Engineer: A proline sits in the middle of this binding site, flanked by lysines and arginines. It belongs to a thioesterase domain-containing protein from Silvanigrellaceae, the target of a 63-residue minibinder.

The target sequence is: MSKNKIEIGTQKSLFLYETKVRVGDLNYANHLGHDNLIKIIHDVRMSFLEKYNLGEINLEMNIGLIIANLNINYLGQSYLNDLLKINVFPGEIFNSSFEILYKIENQKELISICSTTMVCCDINKKRPVRIPEIFLKVLKYENFI

The starting binder is: MYVYEFKNPQAGFVQLAALNADPEFAEEYGVVEYTAEDGIYRVYFETEESREAFAEYAEDLDQ

Predicted starting complex, target first:
Amino acid sequence: MSKNKIEIGTQKSLFLYETKVRVGDLNYANHLGHDNLIKIIHDVRMSFLEKYNLGEINLEMNIGLIIANLNINYLGQSYLNDLLKINVFPGEIFNSSFEILYKIENQKELISICSTTMVCCDINKKRPVRIPEIFLKVLKYENFI
Amino acid sequence: MYVYEFKNPQAGFVQLAALNADPEFAEEYGVVEYTAEDGIYRVYFETEESREAFAEYAEDLDQ
Repeated sequence: MSKNKIEIGTQKSLFLYETKVRVGDLNYANHLGHDNLIKIIHDVRMSFLEKYNLGEINLEMNIGLIIANLNINYLGQSYLNDLLKINVFPGEIFNSSFEILYKIENQKELISICSTTMVCCDINKKRPVRIPEIFLKVLKYENFI
Repeated sequence: MYVYEFKNPQAGFVQLAALNADPEFAEEYGVVEYTAEDGIYRVYFETEESREAFAEYAEDLDQ
């Protein structure tokens, strides 16, 4: 039963994203909405990929990423103007898919740990394909050049 | 009906997610149905030719 708990082991953070909780991120109870957290992690993922000259759509490699699974552990609340620090970690890596992990903290506490399973697809044939090497180099730590 | 059963459950999960997300993928291979029961992922075809074409594509990804 334990069981949908997402854990970040000993792997290093690949990317740090910082933002602020804004009015548009609040739900009716005046704290960061669970649905808006999904939008925030999408922004984080886009920024992370962009830093490494990757993207969810890459026409040169003919690769598009789709999400097969999204898991979110909601562990704390956050409020207007709270500063969020989101660290990005690699999760498990498979033949045509990989996990991205997100650790979201504010000034006081851990807010959430999230995971997305990303599938590498051929844009034209719209079917899963093997993860390109340039993604693997980023996911398996930059120190493997 | 003819069936392709994935040896690697994670590969099967990913493939079914893609089949569900894009009708053109399923249509290209003549996929009639797919199931995910008890961690066993299967794709069904009306002809042996369709299943063999899918298997040829999928085997490399289905370690």

How do they meet?

Analyst: That proline is target Pro128, and all three binder helices touch it. The first also covers target Ala68, Asn69, Phe94 and Val119, the second meets Lys126 and Arg127, and the third reaches Asn95, Arg127, Val129 and Arg130. All structures and binding effects here are computed, and only experiments could confirm them.

Engineer: What does mutating binder Leu61 to Val, in the third helix, do?

Analyst: Predicted affinity falls sharply. Leu61 rests against target Val129 and Arg130 while its backbone hydrogen-bonds to Asn95. With valine, no reliable binding arrangement emerges. The shorter, beta-branched side chain may fit poorly here.

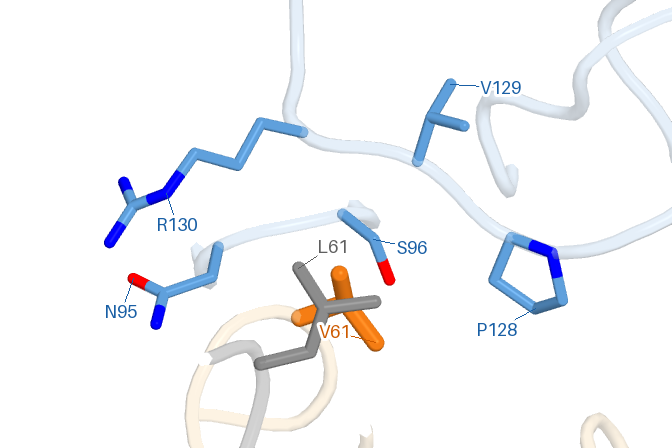
Binder Leu61 to Val, with the old side chain gray, the new one orange, and target residues including Asn95, Val129 and Arg130 blue. These views use one predicted model apiece and draw its polar contacts as dashes; the text counts only contacts that most of the models share.

Engineer: And Asp22 to Glu, in the loop after the binder's first helix?

Analyst: It is predicted to improve binding, so this design becomes the incumbent, the best so far and the base for further mutations. Both residues lie against target Lys126. The extra methylene may let the acid approach that positive side chain more comfortably.

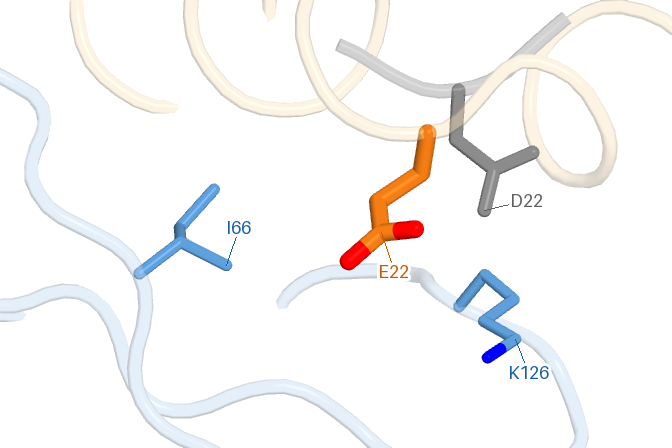
Binder Asp22 to Glu, beside target Ile66 and Lys126.

Engineer: What about Glu24 to Gln, in the second helix?

Analyst: Predicted affinity is essentially unchanged, and Glu24 stays. In the incumbent it touches target Lys126 without the salt bridge it has in the starting design. Glutamine keeps that contact, suggesting the charge matters little in this setting.

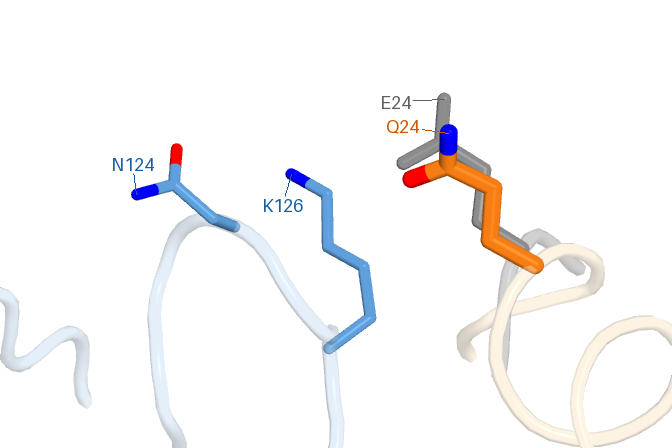
Binder Glu24 to Gln, with target Asn124 and Lys126.

Engineer: How does Val14 to Ala fare, in the first helix?

Analyst: Predicted affinity rises, and Ala14 is carried forward. Valine touches target Val119 and Pro128, whereas alanine touches only Val119. Space may be tight enough that a lone methyl group lets the helix settle better, despite the lost contact.

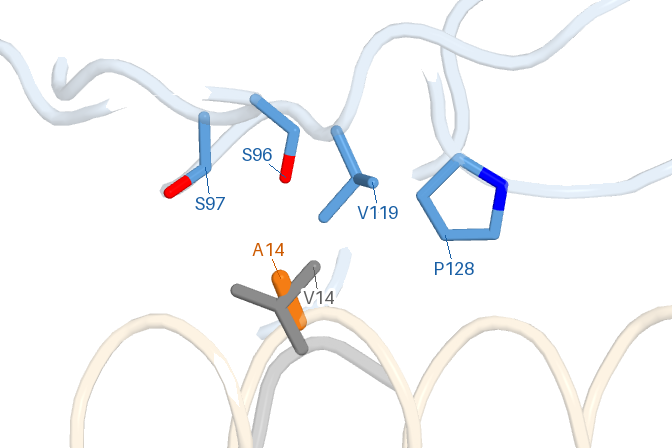
Binder Val14 to Ala, near target Val119 and Pro128.

Engineer: And Ala14 to Met at the same spot?

Analyst: That is predicted to impair binding severely. Alanine fits against target Val119, but the methionine design cannot be placed on the target with any certainty. The long side chain probably lacks room, and Ala14 remains.

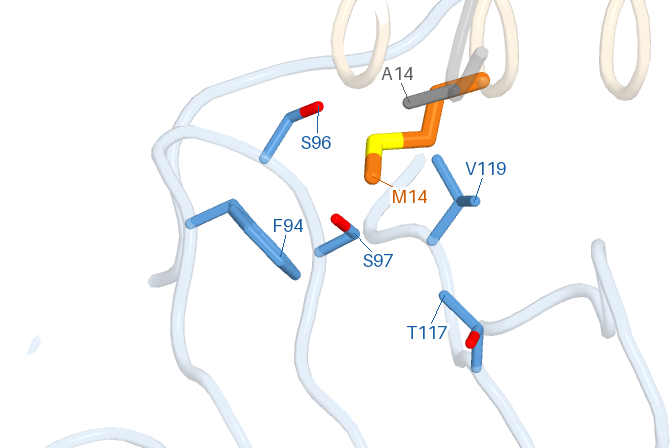
Binder Ala14 to Met, with target Phe94, Thr117 and Val119.

Engineer: What happens with Phe25 to Met, in the second helix?

Analyst: Predicted affinity increases, giving a new incumbent. The ring contacts target Lys126, Arg127 and Pro128, while methionine keeps only Lys126. Binder Glu24 loses touch with Lys126, but Glu22 gains a salt bridge to it, and binder Tyr29 now lies against target Arg127 and hydrogen-bonds to the Lys125 backbone. A flexible side chain may free its neighbours to make these interactions.

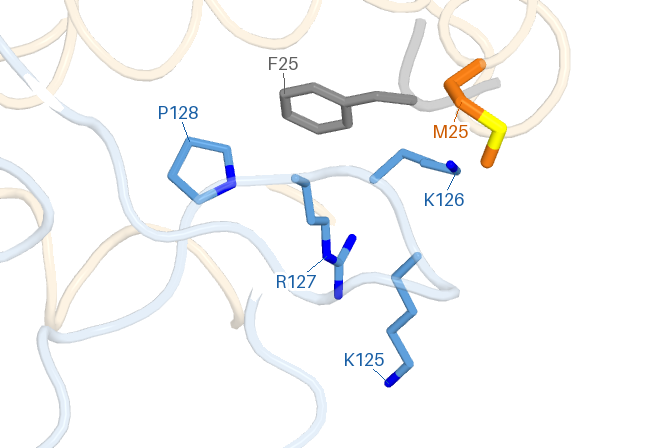
Binder Phe25 to Met, alongside target Lys125, Lys126, Arg127 and Pro128.

Engineer: Back in the first helix, what does Ala17 to Tyr do?

Analyst: Predicted affinity is much lower, so alanine stays. Ala17 touches target Ala68. Tyrosine adds Ile66 and Ile67, with a hydrogen bond to the Ile67 backbone, while binder Leu61 loses a contact it has by now with target Pro128. These contacts do not readily explain so large a drop, though the ring may strain the fit elsewhere.

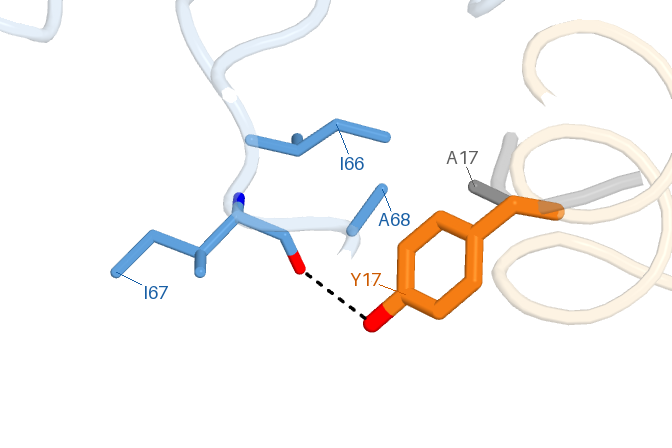
Binder Ala17 to Tyr, with target Ile66, Ile67 and Ala68.

Engineer: And Gln15 to Phe, in that same helix?

Analyst: It is predicted to diminish binding greatly, and the incumbent stands. Either residue touches target Pro128. However, binder Glu22 loses its salt bridge and Tyr29 its hydrogen bond, while binder Glu24 gains contact with target Lys126, and Met25 with Arg127 and Pro128. The added packing seems a poor exchange for those polar bonds.

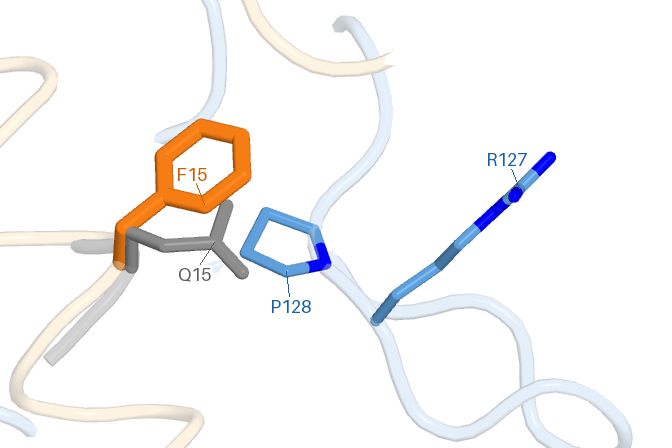
Binder Gln15 to Phe, beside target Arg127 and Pro128.

Engineer: What about Pro9 to Lys, early in the first helix?

Analyst: Predicted affinity holds about level, and Pro9 is retained. Neither residue makes lasting contact with the target, which probably explains the tolerance.

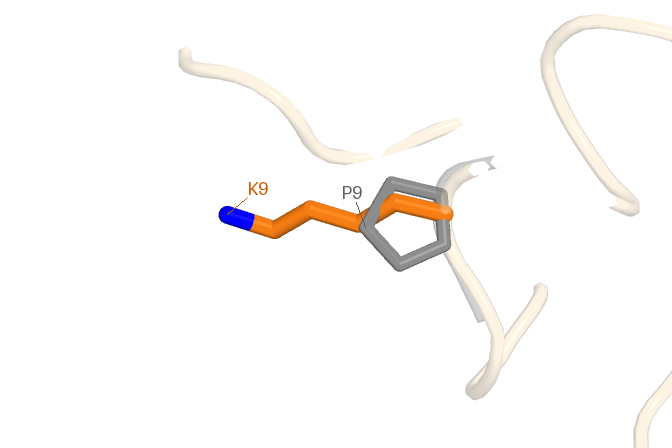
Binder Pro9 to Lys, with no target residue near enough to draw.

Engineer: How does Gln15 to Ala compare with the incumbent?

Analyst: Predicted affinity decreases steeply, so Gln15 stays. Alanine only grazes target Pro128, and the neighbours rearrange just as with phenylalanine, losing the same salt bridge and hydrogen bond. Since both a larger and a smaller nonpolar residue do this, glutamine's shape and polarity may support the surrounding network.

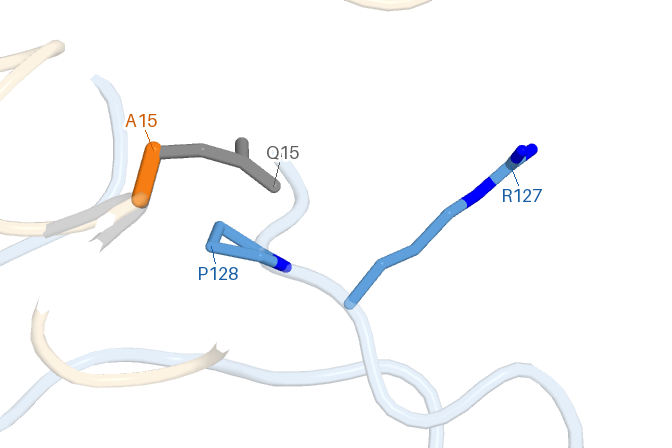
Binder Gln15 to Ala, beside target Arg127 and Pro128.

Engineer: What does Tyr57 to Ala do, in the third helix?

Analyst: It is predicted to impair binding heavily and is not kept. Tyr57 leans on target Arg127 and hydrogen-bonds to the Pro128 backbone. Alanine still touches Arg127 but cannot supply that bond. New contacts from binder Ala21 to target Ile66, and binder Leu61 to target Ser96, apparently fail to compensate.

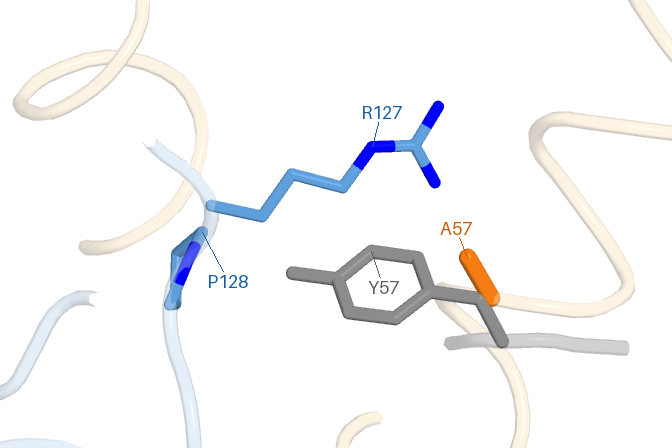
Binder Tyr57 to Ala, with target Arg127 and Pro128.

Engineer: And Gln10 to Phe, in the first helix?

Analyst: Predicted affinity falls a long way, leaving Gln10 in place. Glutamine touches target Phe94, while the ring also reaches Ala68, Asn69 and Thr117, and the whole binder shifts. Binder Ala17 and Ala18 lose target Ala68 and Pro128 respectively, and the backbone hydrogen bond of binder Asp60 moves from target Arg130 to Asn95. Accommodating the ring seems to unseat the helix.

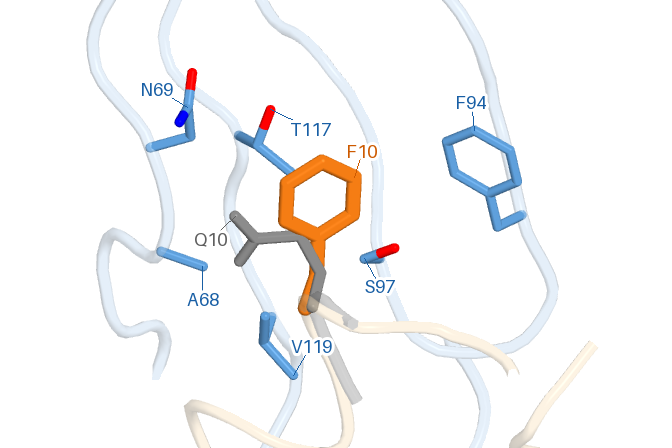
Binder Gln10 to Phe, with the old binder laid onto the new pose, near target Ala68, Asn69, Phe94 and Thr117.

Engineer: What is the outcome for Tyr29 to Leu, in the second helix?

Analyst: Predicted affinity is lower, and Tyr29 stays. Tyrosine hydrogen-bonds to the backbone of target Lys125 and lies along Arg127, whereas leucine holds no consistent contact. It lacks the hydroxyl and probably the reach.

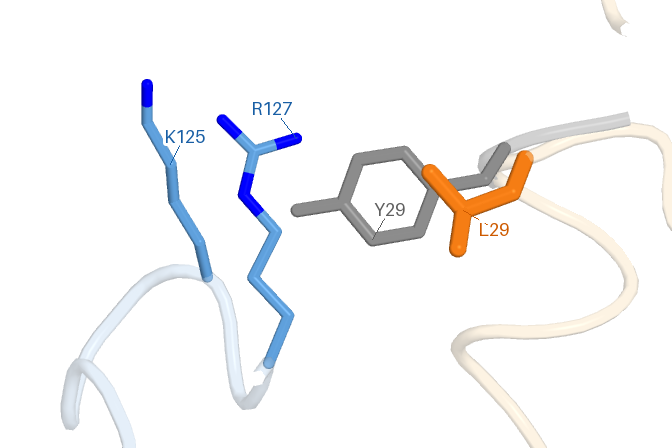
Binder Tyr29 to Leu, with target Lys125 and Arg127.

Engineer: How about Asp60 to Tyr, in the third helix?

Analyst: The mutation is predicted to diminish binding drastically, so the incumbent holds. Asp60 engages target Arg130 through both a salt bridge and a backbone hydrogen bond. The tyrosine design yields no dependable complex, and either the lost charge or the added bulk could be responsible.

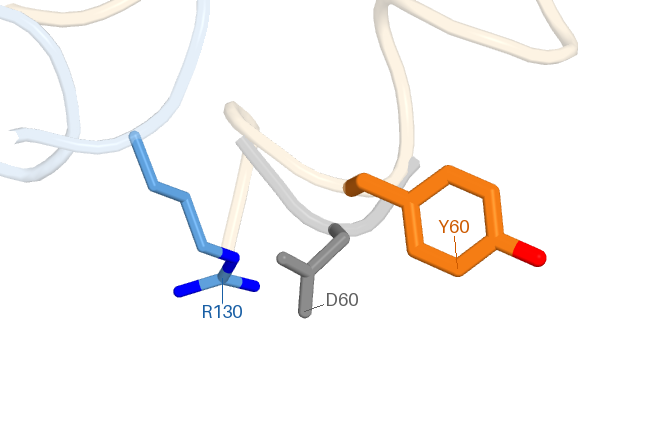
Binder Asp60 to Tyr, beside target Arg130.

Engineer: What does Ala14 to Phe give, in the first helix?

Analyst: Predicted affinity is far lower, and Ala14 is kept. Where alanine sits against target Val119, phenylalanine leaves the binder's position unresolved. Together with valine and methionine, this points to a size limit, since all three are hydrophobic and all trail alanine.

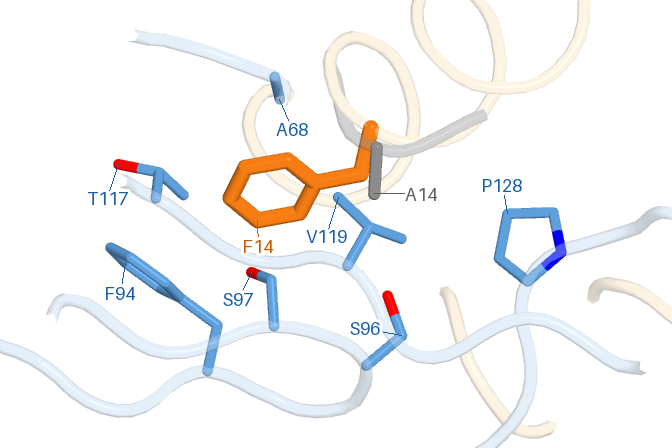
Binder Ala14 to Phe, among target Ala68, Phe94, Val119 and Pro128.

Engineer: And Tyr29 to Phe, in the second helix?

Analyst: Predicted affinity decreases, so tyrosine remains. The ring still meets target Arg127, but the hydrogen bond to Lys125 goes with the hydroxyl. Binder Glu22 also loses its salt bridge and Leu61 its contact with target Pro128, although binder Glu24 and Met25 gain packing. Taken with leucine, this suggests the hydroxyl itself matters.

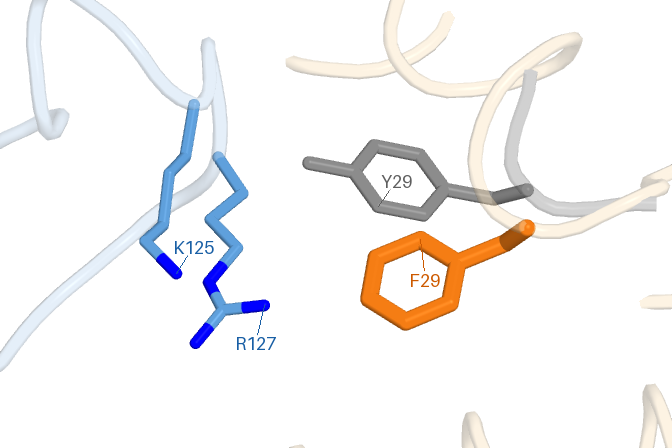
Binder Tyr29 to Phe, with target Lys125 and Arg127.

Engineer: What happens with Glu22 to Tyr, in the loop?

Analyst: It is predicted to boost binding, and this design becomes the incumbent. Tyrosine gives up the salt bridge to target Lys126 but still lies against it, and also reaches Ile66 and Cys121. Binder Glu24 takes over the salt bridge, and binder Ala21 meets Ile66. The ring plausibly covers a hydrophobic patch while its neighbour preserves the charge pairing.

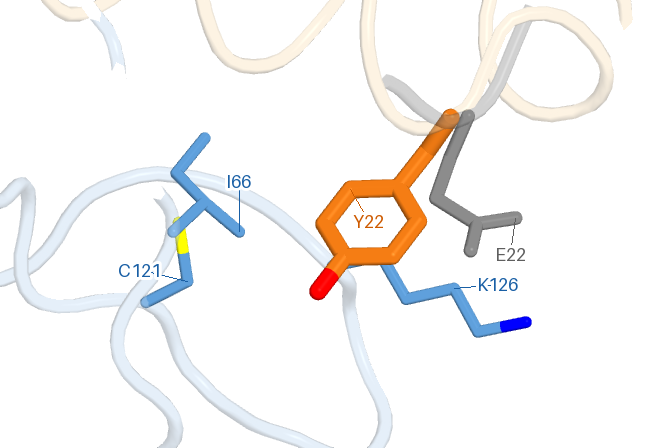
Binder Glu22 to Tyr, with target Ile66, Cys121 and Lys126.

Engineer: How does Leu61 to Tyr fare, in the third helix?

Analyst: Predicted affinity falls sharply, and Leu61 stays. Tyrosine keeps the backbone bond to target Asn95 and contact with Pro128, but loses Val129 and Arg130. Despite some new packing nearby, binder Tyr57 loses its hydrogen bond, Asp60 its salt bridge, and Phe13 its contact with target Asn69. Given the valine result too, leucine's particular shape seems important.

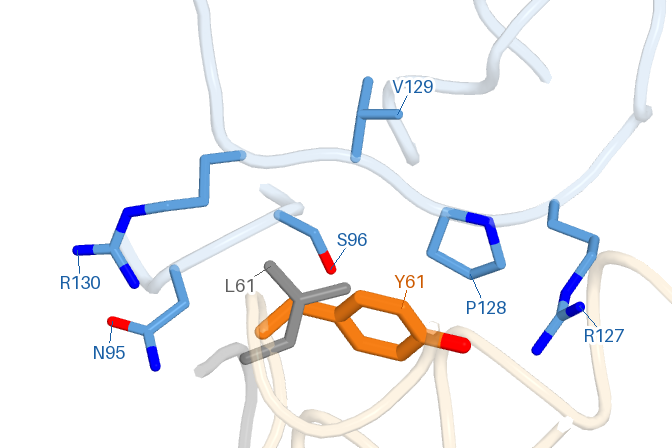
Binder Leu61 to Tyr, near target Asn95, Pro128, Val129 and Arg130.

Engineer: Which design is best overall?

Analyst: The one carrying Val14 to Ala, Phe25 to Met and Asp22 to Tyr, by way of glutamate. Its predicted affinity is much higher than the starting design's, and its interface is modelled with confidence.

Its sequence is: MYVYEFKNPQAGFAQLAALNAYPEMAEEYGVVEYTAEDGIYRVYFETEESREAFAEYAEDLDQ

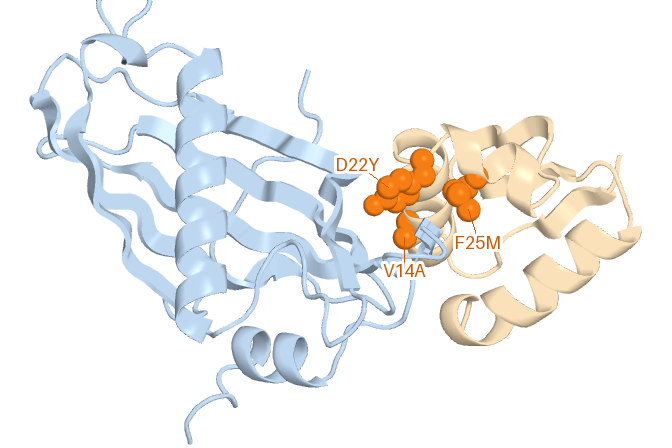
The whole final complex, with the target pale blue, the binder pale orange, and the changed side chains Ala14, Tyr22 and Met25 as orange spheres.

Engineer: So what does this target want from a binder?

Analyst: The predictions favor a first helix with small side chains facing the target's strands, namely Ala14 against target Val119 and Ala17 against target Ala68. Binder Gln10 and Gln15 are preferred beside target Phe94 and Pro128. Binder Phe13 and Ala18 also make contact, though no mutation tests them.

Around target Lys126, they favor an aromatic binder Tyr22 that reaches target Ile66 and Cys121, and a flexible Met25, with Glu24 supplying a salt bridge. Binder Tyr29 and Tyr57 each offer a ring to target Arg127 and a hydroxyl to the target backbone. At target Arg130, the preference is for acidic Asp60 and aliphatic Leu61.

They argue against bulk at binder positions 10, 14 and 17, nonpolar replacements for Gln15, removing the hydroxyls at 29 and 57, and changing the charge or shape at 60 and 61. Extra contacts are no guarantee of higher predicted affinity, especially when they displace the polar bonds along target Lys125 to Arg130.